The target was the mRNA-degrading endonuclease RelE, the toxin of the RelBE toxin-antitoxin system, from Bacteroidota.

Target sequence: MSFEIFTIPPFDKQLKALSKMYSSIKRDYDELLTELETDPLIGVAIGNQCRKLRMKISSKNKGKSGGGRVIAYVAISKNSVYLLAIYDKSEKETVSEKEISALLKFIED

Starting nanobody, numbered sequentially along the chain: QVQLQESGGGLVQPGGSLRLSCAASGSITRINDMGWYRQPPGKQREWVATILRNGVTLYADSVKGRFAISRDNAKNTVYLQMNDLKPEDTAVYYCNARKGRSDSWGQGTQVTVSS

Folding the sequences together gives this model.
């Protein structure tokens, strides 16, 4: 069973910013989407049905920790994943619970 | 699985413009991304541009500033506006749609840039 993946405007802006910085972002993002559609529960649960996922940034220096991070909301009952945030870990350590709550408001029933 | 058909290819002089269209057999509003790839003569297929579900556009470095991808959901069509064309842009251009694990490809349209 595959999950349908959606994005929200703040995520889209962040993805575009990363794509300007790293030439590999389209490929890396495609790989993440494939993984999520197979298993939407990858990564670490962080509350509010959200998970924090790693995404490699292949054009970034090999072997360095601090690839990309993605915050996803997983609505299992709707077979849906909403991608809320994406960032370079070297630029931002994590996303606060307050920020996650604000991002969740973009998901309307 | 959506069916895709490209059109708009042709012969153009360097510096010229072309607009490619990719018509889908069904609604594209729920497709994760749609995009364009190209296969130059004697080379492997390479990524050109992508438009995501929410309208975000991504481009290969070789076409940034010259090509623009867009989408018309009402017509179930994705476009590639190609400006300032160069001989290096000569290729068969393929439309791609991705929904989940499913990839759909068109049959391709030839673009030739020749002086």
């Amino acid at each position: 069973m595959s999950f349908e993946i959606f994005t929200i405007p703040p995520f889209d802006k962040q993805l575009k910013a990363l794509s300007k910085m790293y030439s590999s972002i389209k490929r890396d993002y495609d790989e993440l989407l494939t993984e999520l559609e197979t298993d939407p529960l990858i990564g670490v649960a962080i509350g509010n049905q959200c998970r924090k996922l790693r995404m490699k940034i292949s054009s970034k220096n090999k072997g360095k920790s601090g690839g990309g991070r993605v915050i996803a909301y997983v609505a299992i009952s709707k077979n849906s994943v909403y991608l809320l945030a994406i960032y370079d870990k070297s630029e931002k350590e994590t996303v606060s619970e307050k920020e996650i709550s604000a991002l969740l408001k973009f998901i309307e029933d | 699985q959506v069916q895709l058909q490209e059109s708009g290819g042709g012969l153009v002089q360097p510096g010229g413009s072309l607009r490619l269209s990719c018509a889908a057999s069904g609604s594209i509003t729920r497709i994760n991304d749609m995009g364009w790839y190209r296969q130059p003569p004697g080379k492997q297929r390479e990524w050109v541009a992508t438009i995501l579900r929410n309208g975000v556009t991504l481009y290969a470095d070789s076409v940034k500033g010259r090509f623009a991808i867009s989408r018309d959901n009402a017509k179930n069509t994705v476009y590639l506006q190609m400006n300032d064309l160069k001989p290096e842009d000569t290729a068969v251009y393929y439309c791609n749609a991705r929904k989940g694990r499913s990839d759909s490809w068109g049959q391709g349209t030839q673009v030739t840039v020749s002086s």

All structures and shifts in binding described here were computed, and none was confirmed by measurement.

The first candidate, Gly100Lys, was predicted to bind less tightly than the parent sequence. This CDR3 glycine had only grazed the target's Glu37. Lysine might have paired with that acid, but no reliable pose emerged, perhaps because a long side chain did not fit.

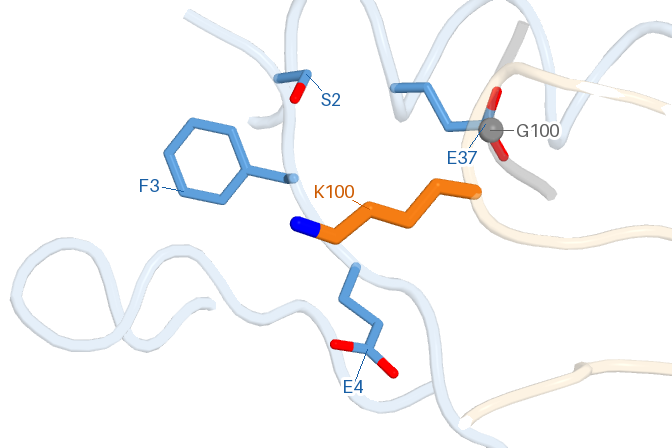
Gly100Lys near the target's Ser2, Phe3, Glu4 and Glu37, with the old side chain gray, the new one orange and target residues blue. These views use one predicted model apiece and draw its polar contacts as dashes; the text counts only contacts that most of the models share.

The binder was next modified through Asn54Ile/Leu58Ile in CDR2, and its predicted affinity fell. Asn54 had hydrogen-bonded to the target's Asp12, while Leu58 had lightly touched its Ser19 and Lys26. The candidate could not be placed with confidence. Isoleucine's inability to supply that hydrogen bond was one possible cause.

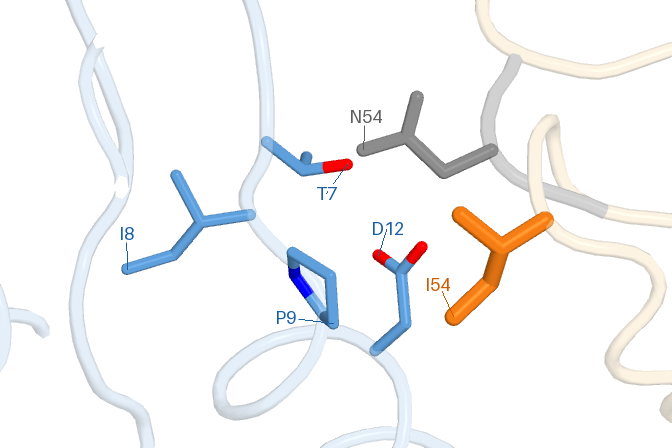
Asn54Ile beside the target's Pro9 and Asp12.

With Val56Phe in place, the modelled binder engaged the target less well than the parent sequence. The CDR2 valine had rested against Asp12 and Lys16 on a target helix. No dependable pose was found, suggesting that an aromatic ring was too bulky there.

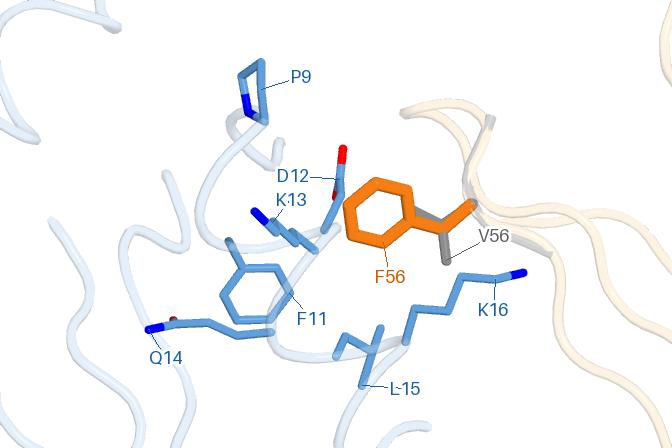
Val56Phe laid onto the parent pose, near the target's Asp12, Lys13 and Lys16.

Between Leu52Ser/Thr57Tyr and the parent sequence, the predicted advantage lay with the parent. Leu52 and Thr57, both in CDR2, had only brushed the target's Leu15 and Lys16, respectively. The candidate lacked a convincing pose, which such light contacts did not explain.

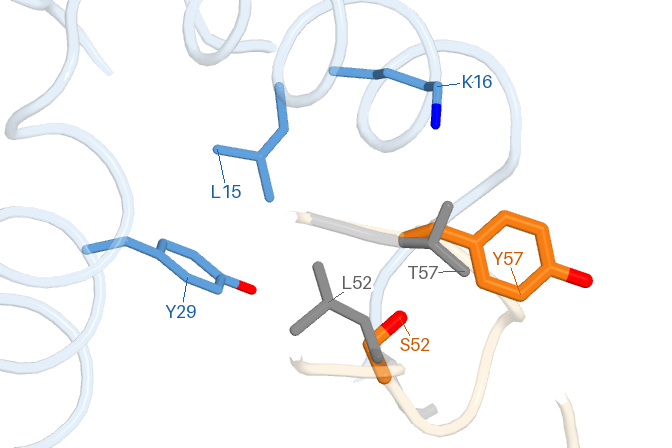
Leu52Ser/Thr57Tyr laid onto the parent pose, near the target's Leu15, Lys16 and Tyr29.

The Arg30Tyr/Asn32Asp candidate was expected to bind more weakly than the parent sequence. In CDR1, Arg30 had formed a salt bridge with the target's Glu4, and Asn32 a hydrogen bond to the backbone of its Ile5. The pose became uncertain. Removing a positive charge and adding a negative one near Glu4 may have been unfavorable.

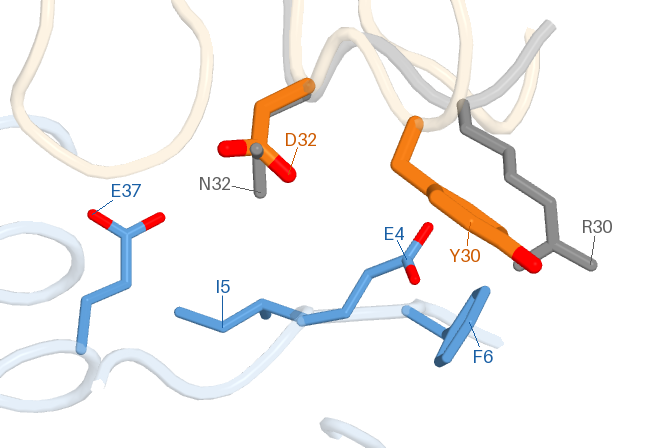
Arg30Tyr/Asn32Asp laid onto the parent pose, near the target's Glu4, Ile5 and Phe6.

When Val56Ile/Gly100Ser was introduced, predicted affinity rose sharply. Ile56 kept valine's contacts with the target's Asp12 and Lys16 and also reached Lys13. Ser100 hydrogen-bonded to the target's Ser2 and Phe3 backbone and lay against Glu4. The binder's Asp33 gained a salt bridge to the target's Lys26, although Asn32 and Arg53 lost their hold on the target strand. Both modest enlargements appeared to fit, but their contributions could not be separated. This candidate became the parent sequence.

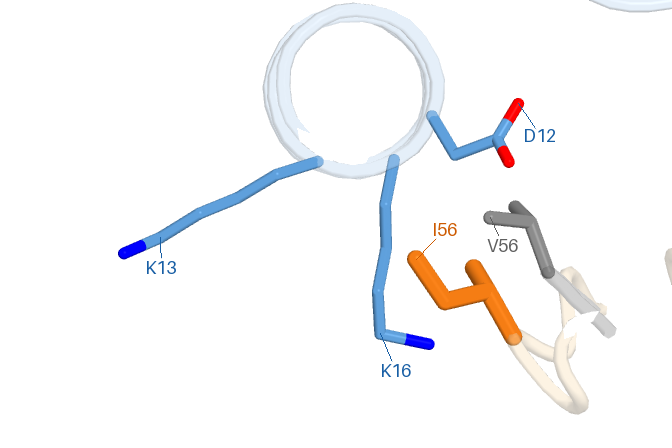
Val56Ile against the target's Asp12, Lys13 and Lys16.

With Arg101Leu, the target was predicted to be engaged far less well than by the parent sequence. The CDR3 arginine had lain against the target's Ser2 and Glu37, and the candidate had no trustworthy pose. Losing a positive charge near that glutamate may have mattered.

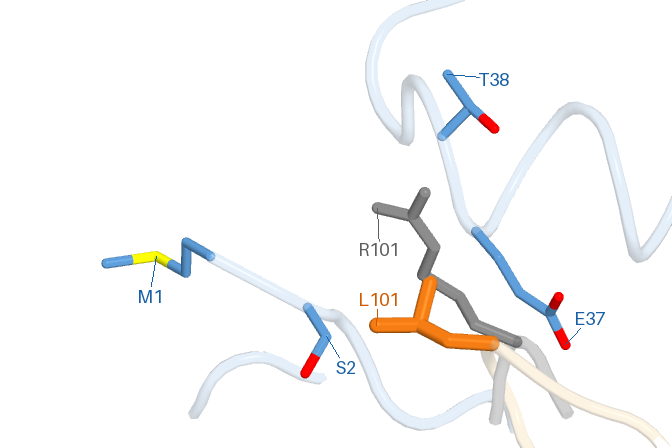
Arg101Leu near the target's Ser2 and Glu37.

Asn54Ser, set against the parent sequence, had the advantage in computed binding. Serine preserved both the hydrogen bond and the packing with the target's Asp12, and the binder's Asn32 recovered its bond to the target's Ile5 backbone. A shorter hydrogen-bond donor may have let CDR2 settle more comfortably. The change was carried forward.

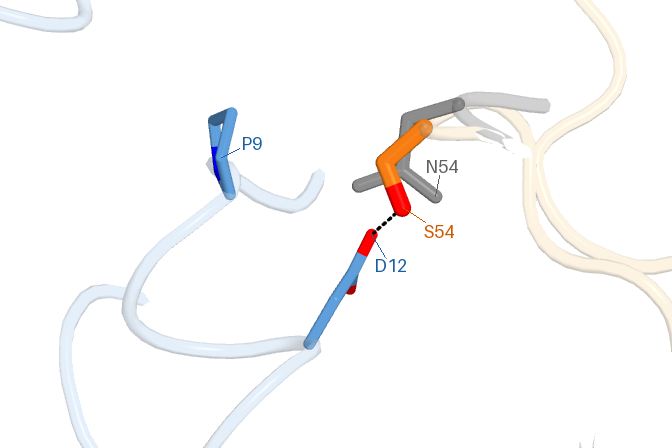
Asn54Ser beside the target's Pro9 and Asp12.

The Asp33Asn/Ile56Asn candidate was predicted to bind much less tightly than the parent sequence, and its pose was unresolved. Asp33 in CDR1 had paired with the target's Lys26, despite lying near the like-charged Asp30, and Ile56 had covered the target's Asp12, Lys13 and Lys16. Any relief from repulsion apparently did not offset giving up both a charge and a nonpolar side chain.

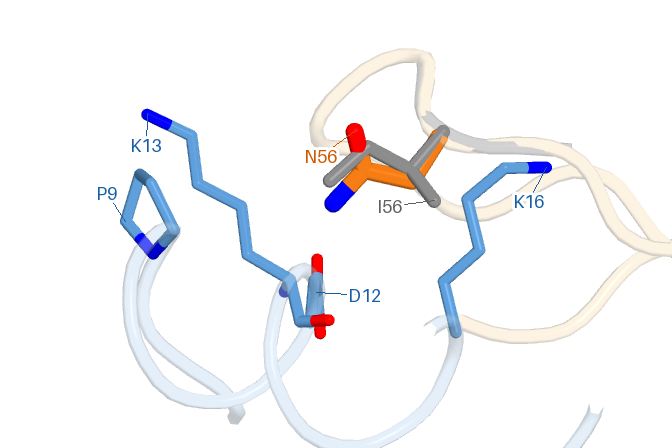
Ile56Asn laid onto the parent pose, near the target's Asp12, Lys13 and Lys16.

The binder was then altered by Leu52Phe, and its expected affinity rose. Leucine had packed against the target's Asp12, whereas the ring also reached Leu15 and Tyr29, plausibly covering more hydrophobic surface. The binder's Asn32 exchanged its bond to Ile5 for contact with the target's Phe6 and hydrogen bonds to Thr7, while Asp33 lost its salt bridge. Phe52 joined the parent sequence.

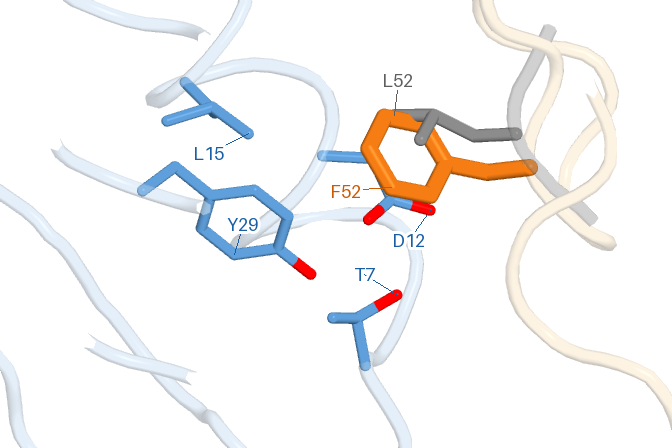
Leu52Phe among the target's Thr7, Asp12, Leu15 and Tyr29.

With Thr57Ile in place, the modelled binder engaged the target about as well as the parent sequence. Either residue hydrogen-bonded to the target's Lys16 through its own backbone, which probably explained the tolerance, although some contacts of the binder's Phe52 and Arg98 lapsed. Threonine was kept.

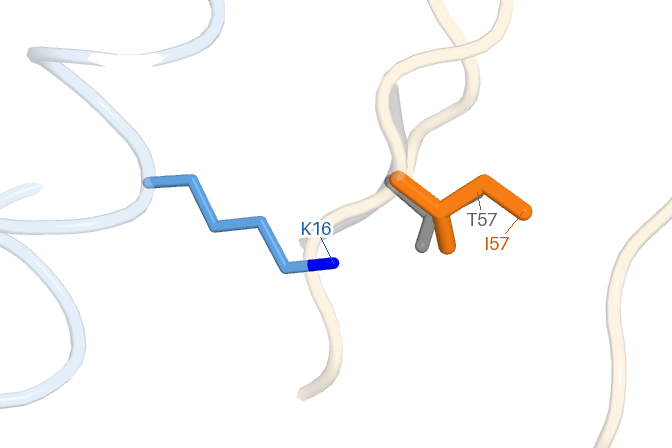
Thr57Ile beside the target's Lys16.

Arg98Asn and the parent sequence were roughly tied in predicted binding. The CDR3 arginine had touched the target's Leu33, hydrogen-bonded to Thr34 and formed a salt bridge with Glu37, whereas asparagine merely skimmed Glu4 and Glu37. The contacts did not explain why so much could be lost so cheaply. Arginine stayed.

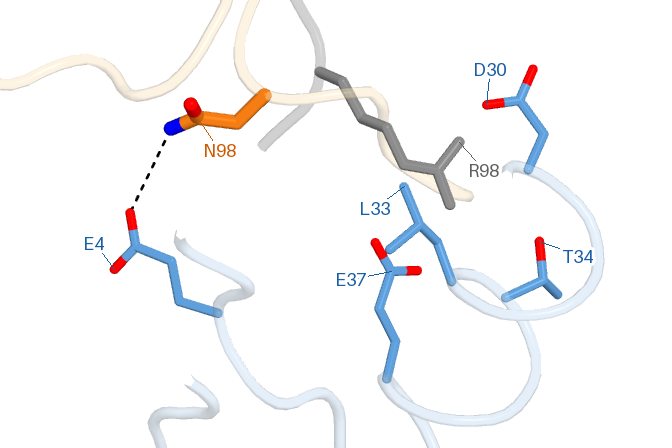
Arg98Asn near the target's Glu4, Leu33, Thr34 and Glu37.

The Phe52Leu/Ser100Gly candidate was computed to bind far more weakly than the parent sequence. Leu52 kept contact with the target's Asp12 but not Leu15 or Tyr29, and Gly100 lost the hydrogen bond to the target's Ser2. The binder's Asn32 also slipped from Thr7 back to Ile5 on the target strand. Two separate patches thus seemed to loosen together.

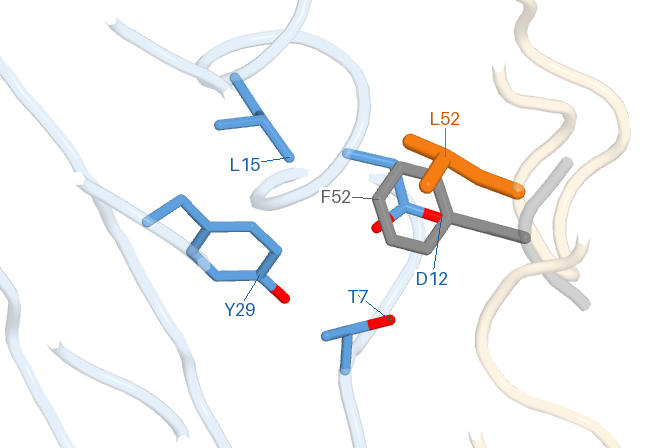
Phe52Leu among the target's Thr7, Asp12, Leu15 and Tyr29.

On introduction of Asn32Gly/Ser54Arg, predicted affinity dropped steeply. Glycine gave up the asparagine's contacts with the target's Phe6 and Thr7. Arg54 still touched the target's Pro9 but bonded to the Thr7 backbone instead of Asp12. The pose shifted, and the binder's Phe52, Ile56 and Leu58 each lost a helix contact. Either the missing anchor or the added bulk could have displaced it.

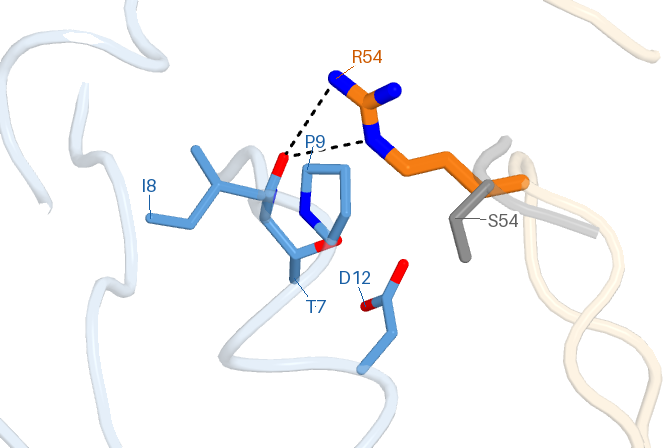
Ser54Arg near the target's Thr7, Pro9 and Asp12.

With Ser54Asn/Leu58Tyr, the target was expected to be engaged much less well than by the parent sequence. Ser54 had contacted the target's Pro9 and Asp12, and Leu58 its Leu15 and Lys16. The binder now took a different pose, with Asn54 at the target's Phe106 and Tyr58 on Pro9. Since Asn54 had been compatible with the original site, the tyrosine or the combination may have caused the move.

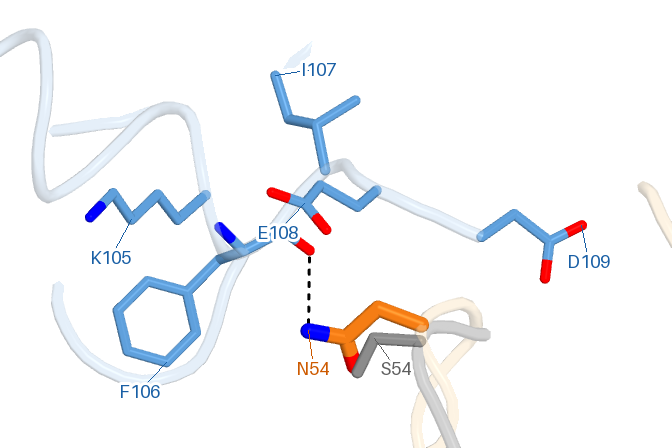
Ser54Asn near the target's Lys105, Phe106 and Ile107, with the old binder laid onto the candidate's pose.

Between Arg101Leu/Ser102Arg and the parent sequence, the predicted advantage went to the candidate. Arg101 had by now touched only the target's Ser2, and Ser102 had made no lasting contact. Leu101 packed against the target's Ile5, Leu33, Leu36 and Glu37, and its backbone bonded to Ser2 and Phe3. Arg102 bonded to Ser2 through its backbone and took over the Glu37 salt bridge from the binder's Arg98. Arg101Leu alone had fared badly in an earlier parent, so the leucine may have needed a neighbor to supply the charge. Both changes were carried forward.

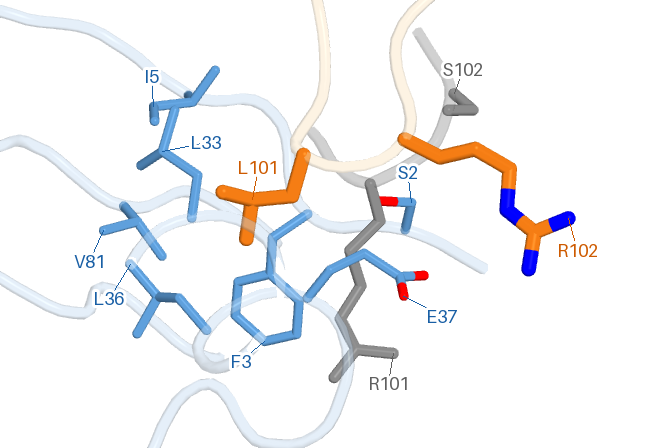
Arg101Leu/Ser102Arg near the target's Ser2, Phe3, Ile5, Leu33, Leu36 and Glu37, with the old binder laid onto the candidate's pose.

The Ser54Asn/Ser100Gly candidate was predicted to bind far less tightly than the parent sequence. Ser54 had touched the target's Pro9 and hydrogen-bonded to Asp12, while Ser100 had rested on the target's Ser2. No credible pose remained, consistent with the earlier gains that accompanied these serines, although the loss could not be divided between them.

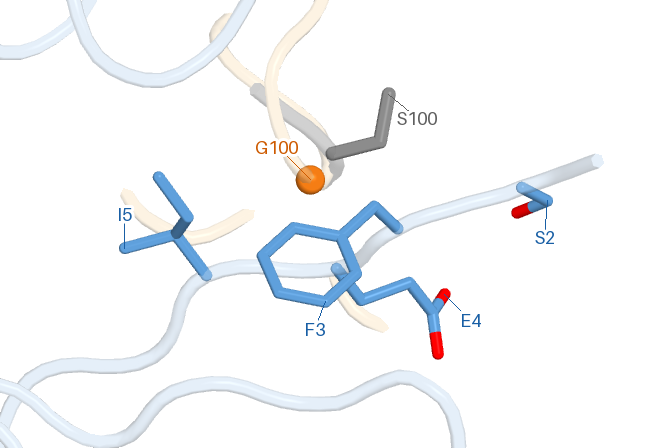
Ser100Gly near the target's Ser2, Phe3, Glu4 and Ile5.

The best design overall carried Leu52Phe/Asn54Ser/Val56Ile/Gly100Ser/Arg101Leu/Ser102Arg. It had a confidently modelled interface and was predicted to bind far better than the starting nanobody.

Final sequence: QVQLQESGGGLVQPGGSLRLSCAASGSITRINDMGWYRQPPGKQREWVATIFRSGITLYADSVKGRFAISRDNAKNTVYLQMNDLKPEDTAVYYCNARKSLRDSWGQGTQVTVSS

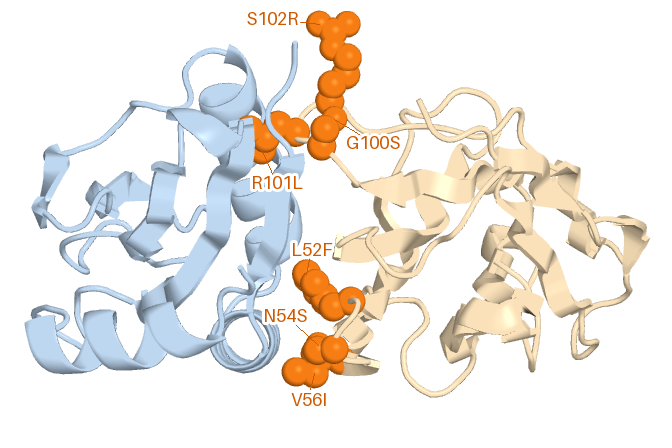
The whole final complex, with the target pale blue, the binder pale orange and side chains that differ from the start as orange spheres.

Against the target helix bearing Asp12, Leu15 and Lys16, the predictions favored a close-fitting CDR2: an aromatic ring at 52, a small hydrogen-bond donor at 54 and branched aliphatic side chains at 56 and 58. Along the target's N-terminal segment, they favored Asn32 bonding to Thr7, serine at 100, and CDR3 backbone bonds to Ser2, Phe3 and Ile5. Hydrophobic Leu101 suited the target's Ile5, Leu33 and Leu36 when accompanied by Arg102 facing Glu37. The binder's framework residues Tyr37 and Trp47, with Thr50 of CDR2, met the target's Lys26, while binder positions 57 and 98 each tolerated a substitution.

The predictions disfavored phenylalanine at 56, lysine at 100 and leucine at 101 without the adjacent arginine. Candidates that replaced Asn32, enlarged residue 54, made 52 or 56 polar, or returned 100 to glycine also fared worse, although that evidence came from paired changes.